Designing a nanobody against cellular retinoic acid-binding protein 1-like from Comatulida

The target sequence: MANFSGTWKLKEAQNFEELLEKVGITPELKAKLSSSDAVPTVEIKQDGDNFTIKTITKLKTRENSFKVGETFVDQDIKEIKGIDVTVKSAWEGGKLVLTNAKEATGTKAERELVNGEMHVTFTYQGVVAKRIFTKA

The starting nanobody, numbered sequentially along its chain: QVQLQESGGGLVQAGGSLRLSCVASGRLSDPYLNVWFRQAPGKERKFVAAIYGGKTSYAESVKGRFTISRDNAKNTVHLQMNSLKPEDTAVYYCHSYHWNKVEEYWGKGTQVTVSS

This is the structural model for those sequences.
């Protein structure tokens, strides 16, 4: 089992603007997210299948707490879309995979360790975006 | 290091026009998201207009009056401001951001004052 515990800093991203465009956020929110104030530090406490994931920016701290296999309302989706989306996580070949708990939408977030970096891959309506984090 | 420098601000009567320019020094990989923000005294900095890959967007308060454009040959972003109102009075800031490199640059701002 991968252990994602630690403090992680965003190093780079791929196709993240395309993801935000597909989600359909307002120009004002897009501009707000396009700044260093919105660049996250991610703190993860993982104890077996129990996770606390804090996303910390200069503007706001968000937190998801969950056990693998149990559903929860994703606070990051709530920030971006303003709606409650119930998700669940599962292990898939060393990746932690979050999906919509109520609908098979093809939307997912995948987290994995690659050479000591945390790679988070988002899939939404045909757009695949990635964020790469290094341990602080 | 990349530096952004705004120009074209000043004092103008209501109904008038100004053209702001933002010149980038140093090398930037295309494409960057380029945004104009403004900040009136005692207020939070607010979005005005953005351009990325030729696509533009505007705050509702300026839509139809302001036009953002980019001259890639001169590494310059412009904000054409028409039909100016006293409420447009602010310091205008040029901002550039690269989503993949996670790089952000700000200009120092240029004052725009619209008299009634």
């Amino acid at each position: 089992m991968a252990n994602f515990s630690g403090t992680w800093k965003l190093k780079e991203a791929q196709n993240f603007e395309e993801l935000l465009e597909k989600v359909g956020i307002t120009p004002e929110l897009k501009a707000k997210l396009s700044s260093s104030d919105a660049v996250p530090t991610v703190e993860i406490k993982q104890d077996g299948d129990n996770f606390t994931i804090k996303t910390i920016t200069k503007l706001k701290t968000r937190e998801n707490s969950f056990k693998v296999g149990e559903t929860f309302v994703d606070q990051d989706i709530k920030e971006i879309k303003g709606i409650d989306v119930t998700v669940k996580s599962a292990w898939e070949g060393g990746k932690l995979v979050l999906t919509n708990a109520k609908e098979a939408t093809g939307t997912k977030a995948e987290r994995e360790l690659v050479n000591g970096e945390m790679h988070v891959t988002f899939t939404y309506q045909g757009v695949v975006a990635k964020r790469i984090f290094t341990k602080a | 290091q990349v530096q952004l420098q705004e120009s074209g601000g000043g004092l103008v009567q209501a109904g008038g026009s100004l053209r702001l320019s933002c010149v980038a020094s140093g090398r930037l990989s295309d494409p960057y998201l380029n945004v104009w923000f403004r900040q009136a005294p005692g207020k939070e900095r607010k979005f005005v207009a953005a351009i990325y890959g030729g696509k533009t967007s505007y705050a509702e308060s300026v839509k139809g009056r302001f036009t953002i454009s980019r001259d890639n040959a001169k590494n310059t972003v412009h904000l054409q401001m028409n039909s100016l109102k006293p409420e447009d009075t602010a310091v205008y800031y040029c901002h550039s951001y690269h989503w993949n490199k996670v790089e952000e640059y700000w200009g120092k701002g240029t004052q725009v004052t619209v008299s009634s």

Nothing here was measured: every structure and effect on binding is a computed prediction.

What happens with p.Tyr97Lys + p.Asn100Ser, both in the nanobody's CDR3? The candidate is predicted to bind much more weakly than the starting design, and has no reliable placement on the target. Tyr97 originally rests against target Ser34 and Ser35, while Asn100 hydrogen-bonds to the backbone of target Ala13 and Asn15. Either change could be responsible.

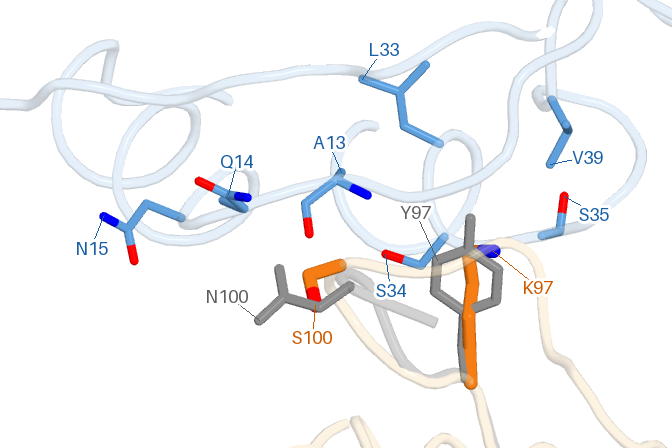
p.Tyr97Lys + p.Asn100Ser laid onto the earlier pose near target Ala13, Asn15, Ser34 and Ser35, with old side chains gray, new ones orange and target residues blue. Here and below, any dashes link polar atoms that lie close in one sampled model; a bond that most other predictions lack is treated as absent in the text.

How about p.Pro31Lys + p.Tyr52Trp, in CDR1 and CDR2? Predicted binding is weaker. Lys31 grazes target Glu17, where proline had no lasting contact. Trp52 keeps the tyrosine's contact with Glu17 and also reaches target Lys30. These added contacts do not explain the loss, and the starting design remains the running best.

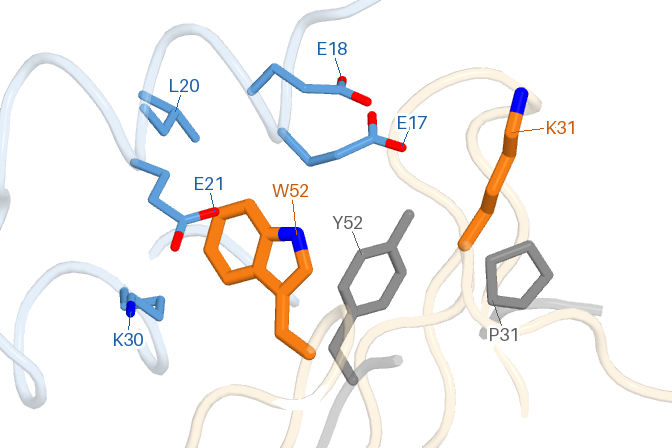
p.Pro31Lys + p.Tyr52Trp near target Glu17, Glu21 and Lys30.

What does p.Tyr52Ser + p.Tyr97Val do? This candidate is expected to bind far more weakly, and its position on the target is uncertain. Small side chains replace the CDR2 ring against target Glu17 and the CDR3 ring against target Ser34 and Ser35. Lost surface is a plausible cause, though the two effects cannot be separated.

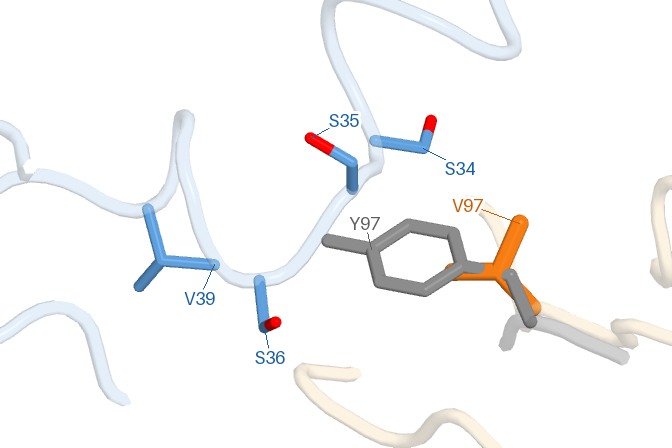
p.Tyr97Val near target Ser34, Ser35 and Val39.

What follows from p.Trp99Phe in CDR3? The model predicts weaker binding. Trp99 lies against Phe16, Glu17, Leu20 and Leu33 of the target's helices, and touches and hydrogen-bonds to Ser34. Phenylalanine keeps much of this and adds target Lys30, but loses Leu33 and the hydrogen bond, while nanobody Tyr97 slips off target Ser35. The smaller ring probably fills this site less well.

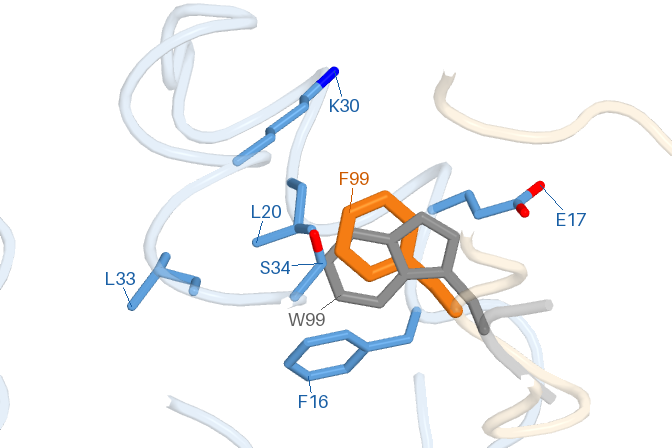
p.Trp99Phe among target Phe16, Leu20, Lys30, Leu33 and Ser34.

How does p.Lys55Tyr in CDR2 fare? Much weaker binding is predicted, with no dependable pose. Lys55 forms a salt bridge with Glu21 on a target helix. Neutral tyrosine cannot replace that pairing, which suggests that the positive charge matters.

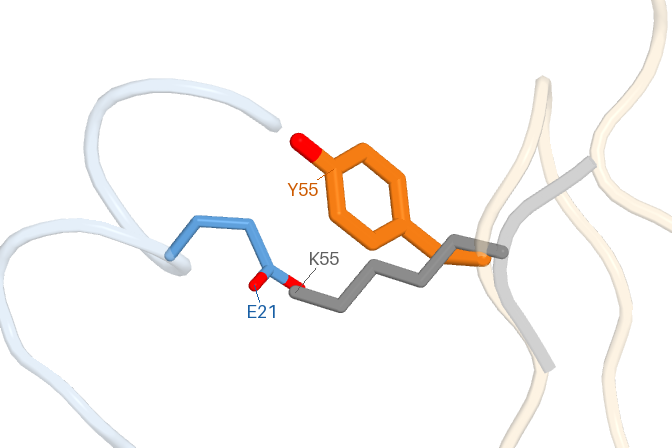
p.Lys55Tyr laid onto the earlier pose beside target Glu21.

What about p.Tyr97Leu + p.Val102Met in CDR3? The nanobody is predicted to bind far more weakly, and cannot be placed with confidence. Leucine removes the flat ring against target Ser34 and Ser35. Methionine puts a long, flexible chain where compact Val102 meets target Leu10, Glu12 and Val39. Neither change can be singled out.

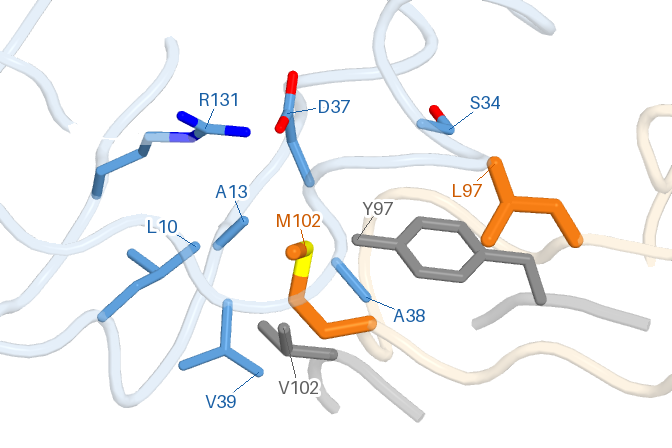
p.Tyr97Leu + p.Val102Met near target Leu10, Ser34 and Val39.

What is the effect of p.Asn100Tyr in CDR3? Modelled binding is much weaker, and no trustworthy pose emerges. Asn100 pairs backbone to backbone with Ala13 on a target strand and also bonds to the backbone of Asn15. A bulky ring may not suit such a close approach to the target's main chain.

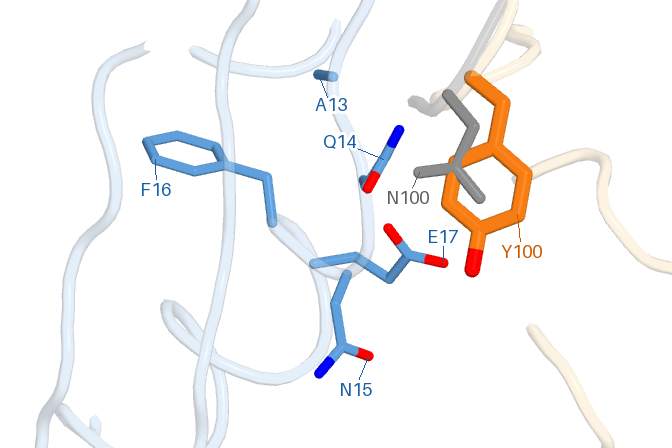
p.Asn100Tyr beside target Ala13, Gln14 and Asn15.

And p.Tyr52Met in CDR2? It is predicted to bind more weakly than the running best, still the starting design. Methionine touches target Glu17 just as tyrosine does, so the contacts give no clear reason. Tyrosine's rigid ring or its hydroxyl may suit this acidic neighbor better.

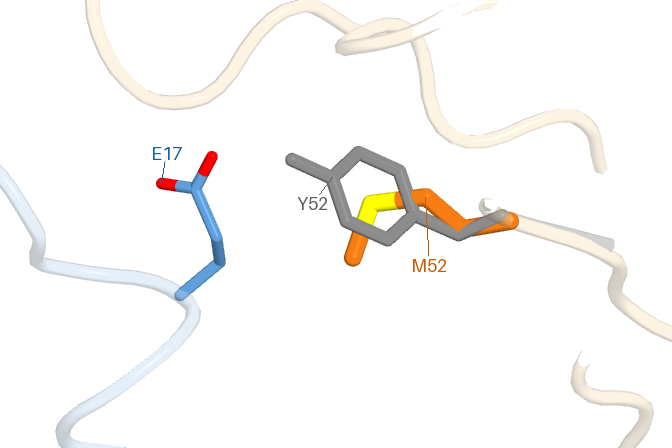
p.Tyr52Met beside target Glu17.

What comes of p.Leu33Glu in CDR1? The candidate is predicted to bind much more tightly and becomes the running best. The nanobody's Leu33 only brushes target Glu17 and Ser34, whereas glutamate settles against Ser34 and forms a salt bridge with target Lys30. Nanobody Trp99 also gains contact with Lys30, though it loses its hydrogen bond to Ser34. The new charge pair apparently outweighs both that loss and the nearby like charge of Glu17.

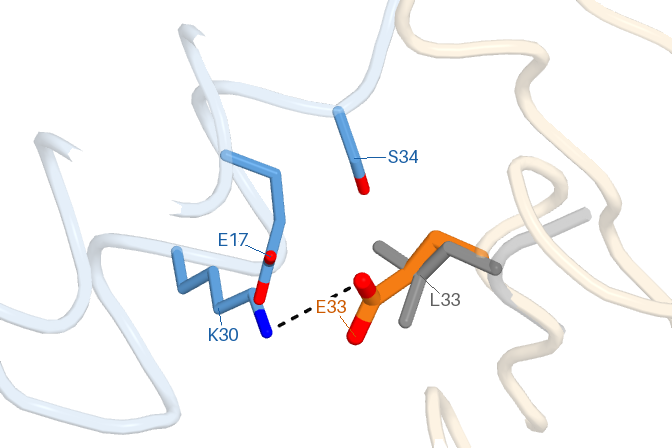
p.Leu33Glu among target Glu17, Lys30 and Ser34.

With Glu33 carried forward, what does p.Trp99Lys do? Predicted binding weakens sharply, and the pose becomes unreliable. Tryptophan spreads across the target's helical patch, including Phe16, Leu20, Lys30 and Leu33. A thin, charged chain is probably a poor cover for those hydrophobic groups, and it could repel Lys30.

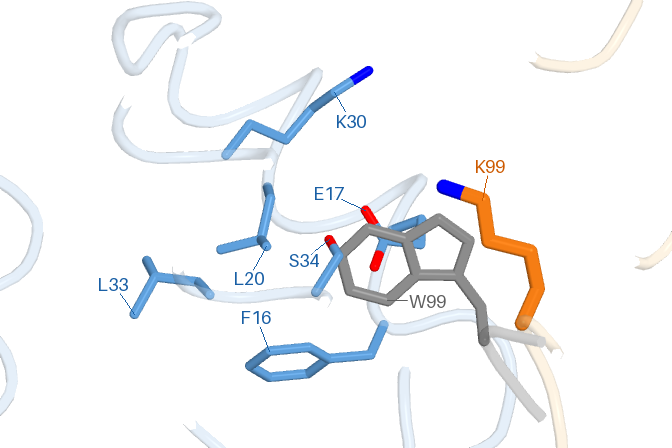
p.Trp99Lys among target Phe16, Leu20, Lys30 and Leu33.

How does p.Tyr97Val fare as a single change? It is expected to bind much more weakly than the running best, with no convincing placement. Short, branched valine presumably cannot span target Ser34 and Ser35 as the ring does. In this background, the loss needs no accompanying change at nanobody position 52.

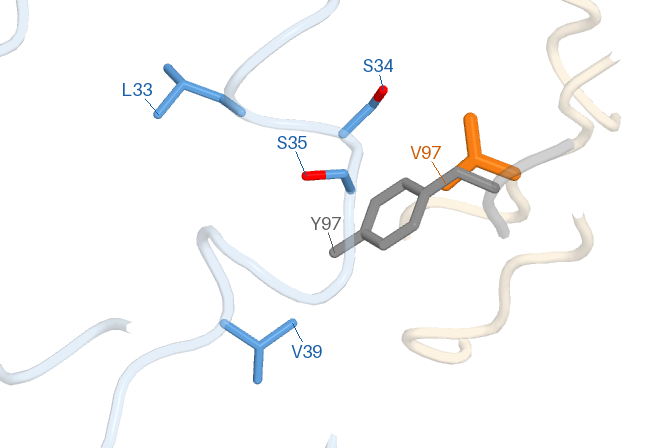
p.Tyr97Val near target Leu33, Ser34 and Ser35.

What does p.Trp99Phe do now that the nanobody has Glu33? The prediction is far weaker binding. Phenylalanine keeps target Glu17, Leu20, Leu33 and Ser34 but misses Phe16 and Lys30. Nanobody Glu33 gains a hydrogen bond to target Ser34 and Asn100 touches target Gln14, without making up the difference. The loss in both backgrounds suggests that tryptophan's size matters.

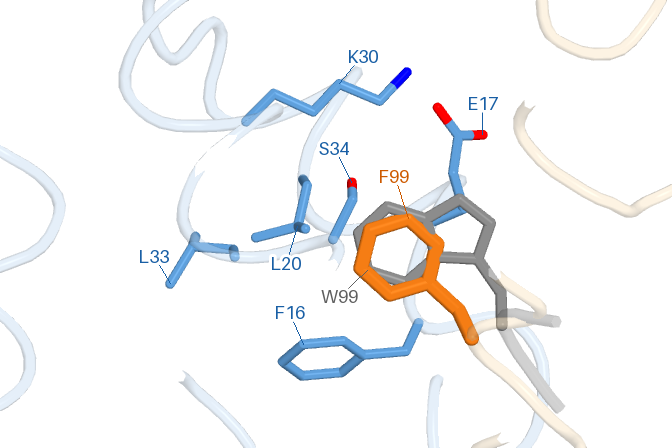
p.Trp99Phe among target Phe16, Glu17, Leu20 and Lys30.

What about p.Tyr97Met in CDR3? This candidate is predicted to bind much more weakly, and its pose is in doubt. Methionine is longer than valine but offers no flat face to target Ser34 and Ser35. Hydrophobic length alone seems insufficient on this loop.

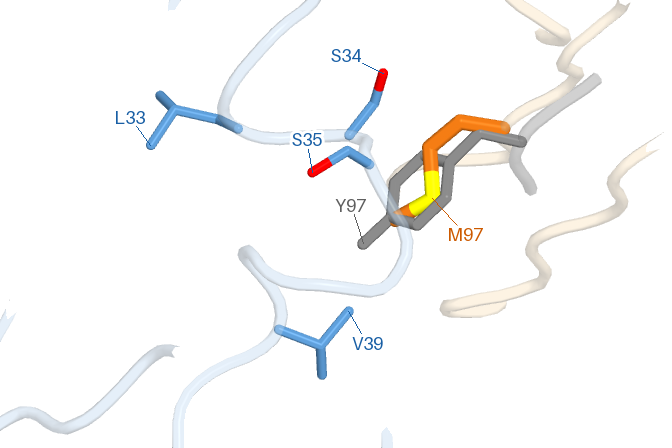
p.Tyr97Met near target Ser34, Ser35 and Val39.

What happens with p.Lys55Gly in CDR2? Computed binding is far weaker. The salt bridge to target Glu21 disappears, and glycine makes no lasting contact in its place. Since both a large and a tiny neutral replacement fare poorly, the missing charge is the likeliest common cause.

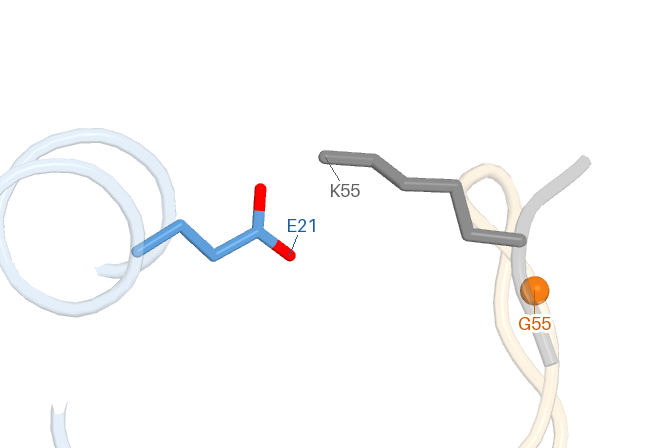
p.Lys55Gly beside target Glu21.

How does p.Tyr97Trp compare? It is predicted to bind about as tightly as the running best, which keeps Tyr97. Tryptophan preserves the contacts with target Ser34 and Ser35 and extends to Val39, with no clear benefit. Set beside valine and methionine, it suggests that this position needs an aromatic ring.

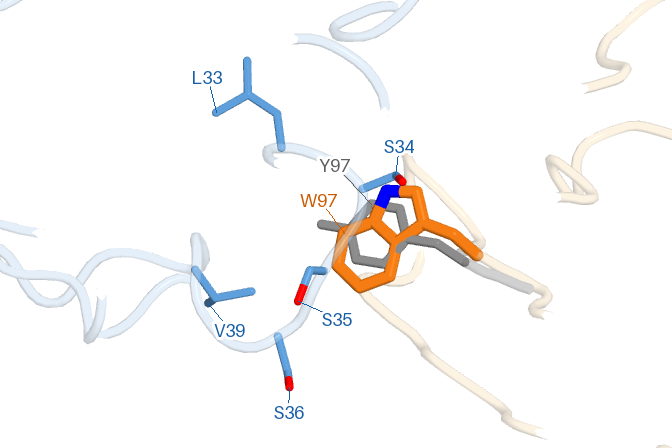
p.Tyr97Trp near target Ser34, Ser35 and Val39.

What does p.Pro31Lys in CDR1 do by itself? Tighter binding is predicted, and Lys31 joins Glu33 in the running best. Neither proline nor lysine holds a stable contact with the target here, so contacts do not explain the gain. A freer loop backbone or distant attraction to the target's glutamates might contribute. The earlier loss alongside p.Tyr52Trp may have come from the tryptophan, although that candidate also lacked Glu33.

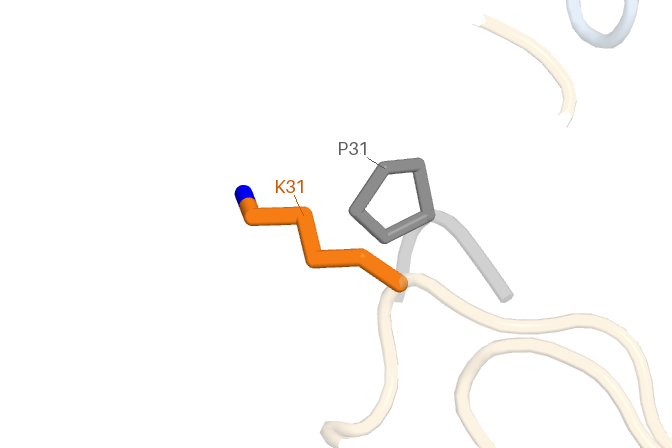
p.Pro31Lys, with no target residue close enough to be drawn.

What follows from p.Asn100Met in CDR3? The nanobody is expected to bind much more weakly. Methionine keeps the backbone hydrogen bond to target Ala13 but loses asparagine's close fit against that residue. As with tyrosine, a larger, less polar side chain seems ill suited to this strand edge.

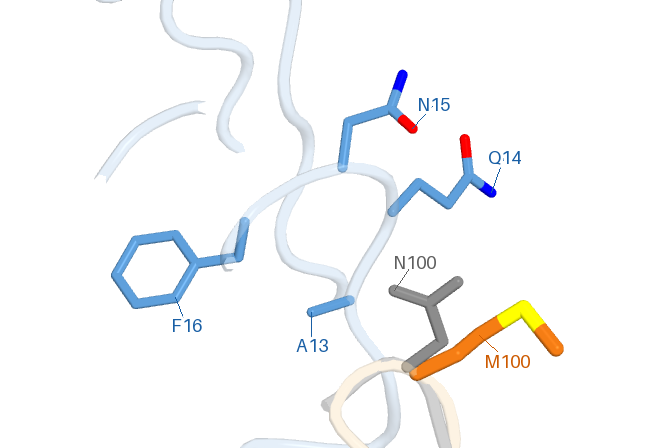
p.Asn100Met beside target Ala13, Gln14 and Asn15.

And p.Gly53Arg + p.Glu104Asp, in CDR2 and CDR3? The candidate is predicted to bind more tightly, and both changes enter the running best. Arg53 forms a salt bridge with target Glu18, where glycine had no lasting contact. The shorter Asp104 keeps glutamate's contacts with target Ser35 and Ser36 and adds a hydrogen bond to Ser35. Elsewhere, nanobody Lys31 now forms a salt bridge with target Glu17, Tyr52 hydrogen-bonds to that same glutamate, and Glu33 regains contact with target Ser34. In exchange, nanobody His95 loses its bond to the Ser34 backbone, Trp99 leaves target Phe16, and Asn100 sits less closely against target Ala13. Better charge and hydrogen-bond matching may explain the gain, but neither change can be credited alone.

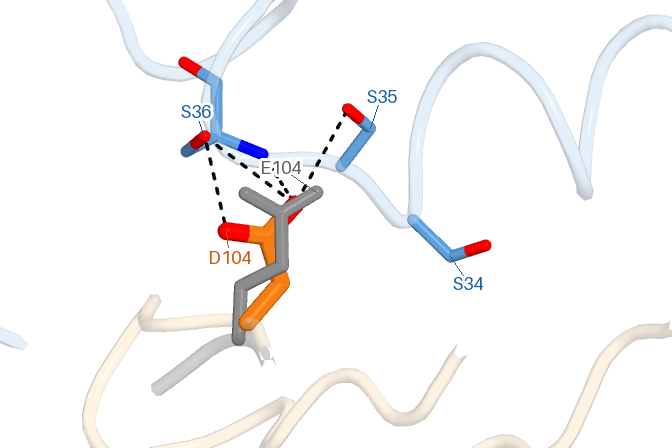
p.Glu104Asp beside target Ser34, Ser35 and Ser36.

The best design overall carries p.Pro31Lys + p.Leu33Glu + p.Gly53Arg + p.Glu104Asp. It has a confidently modelled interface and is predicted to bind much more tightly than the starting nanobody.

Its sequence: QVQLQESGGGLVQAGGSLRLSCVASGRLSDKYENVWFRQAPGKERKFVAAIYRGKTSYAESVKGRFTISRDNAKNTVHLQMNSLKPEDTAVYYCHSYHWNKVEDYWGKGTQVTVSS

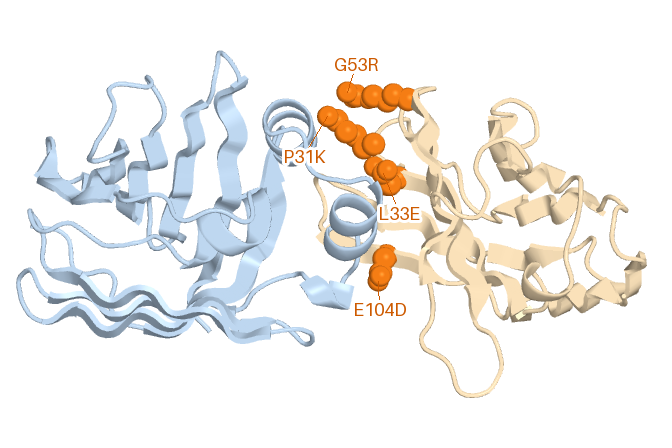
The whole final complex, with the target pale blue, the nanobody pale orange and the side chains that differ from the start as orange spheres.

So what does this target want from a binder? The predictions favor complementary charges along its helices: nanobody Glu33 facing target Lys30, and Lys55 facing target Glu21. Nanobody Lys31 and Arg53 extend that pattern to target Glu17 and Glu18, though these bridges appear only with the paired change and Arg53 is never tested alone. Tyrosine, which also meets Glu17, is the preferred residue tried at nanobody position 52.

In CDR3, the predictions favor tryptophan at 99 against target Leu20 and its neighbors, tyrosine or tryptophan at 97 over target Ser34 and Ser35, and small, polar asparagine at 100 beside target Ala13. An acidic side chain at 104 bonds to target Ser36, and Val102 meets target Leu10 and Glu12. Framework Phe37 and Phe47 rest on the target helix around Ala31, but their importance is untested. The predictions argue against removing the charge at nanobody position 55, the ring at 97 or the tryptophan at 99, and against methionine at 52 or a bulkier residue at 100.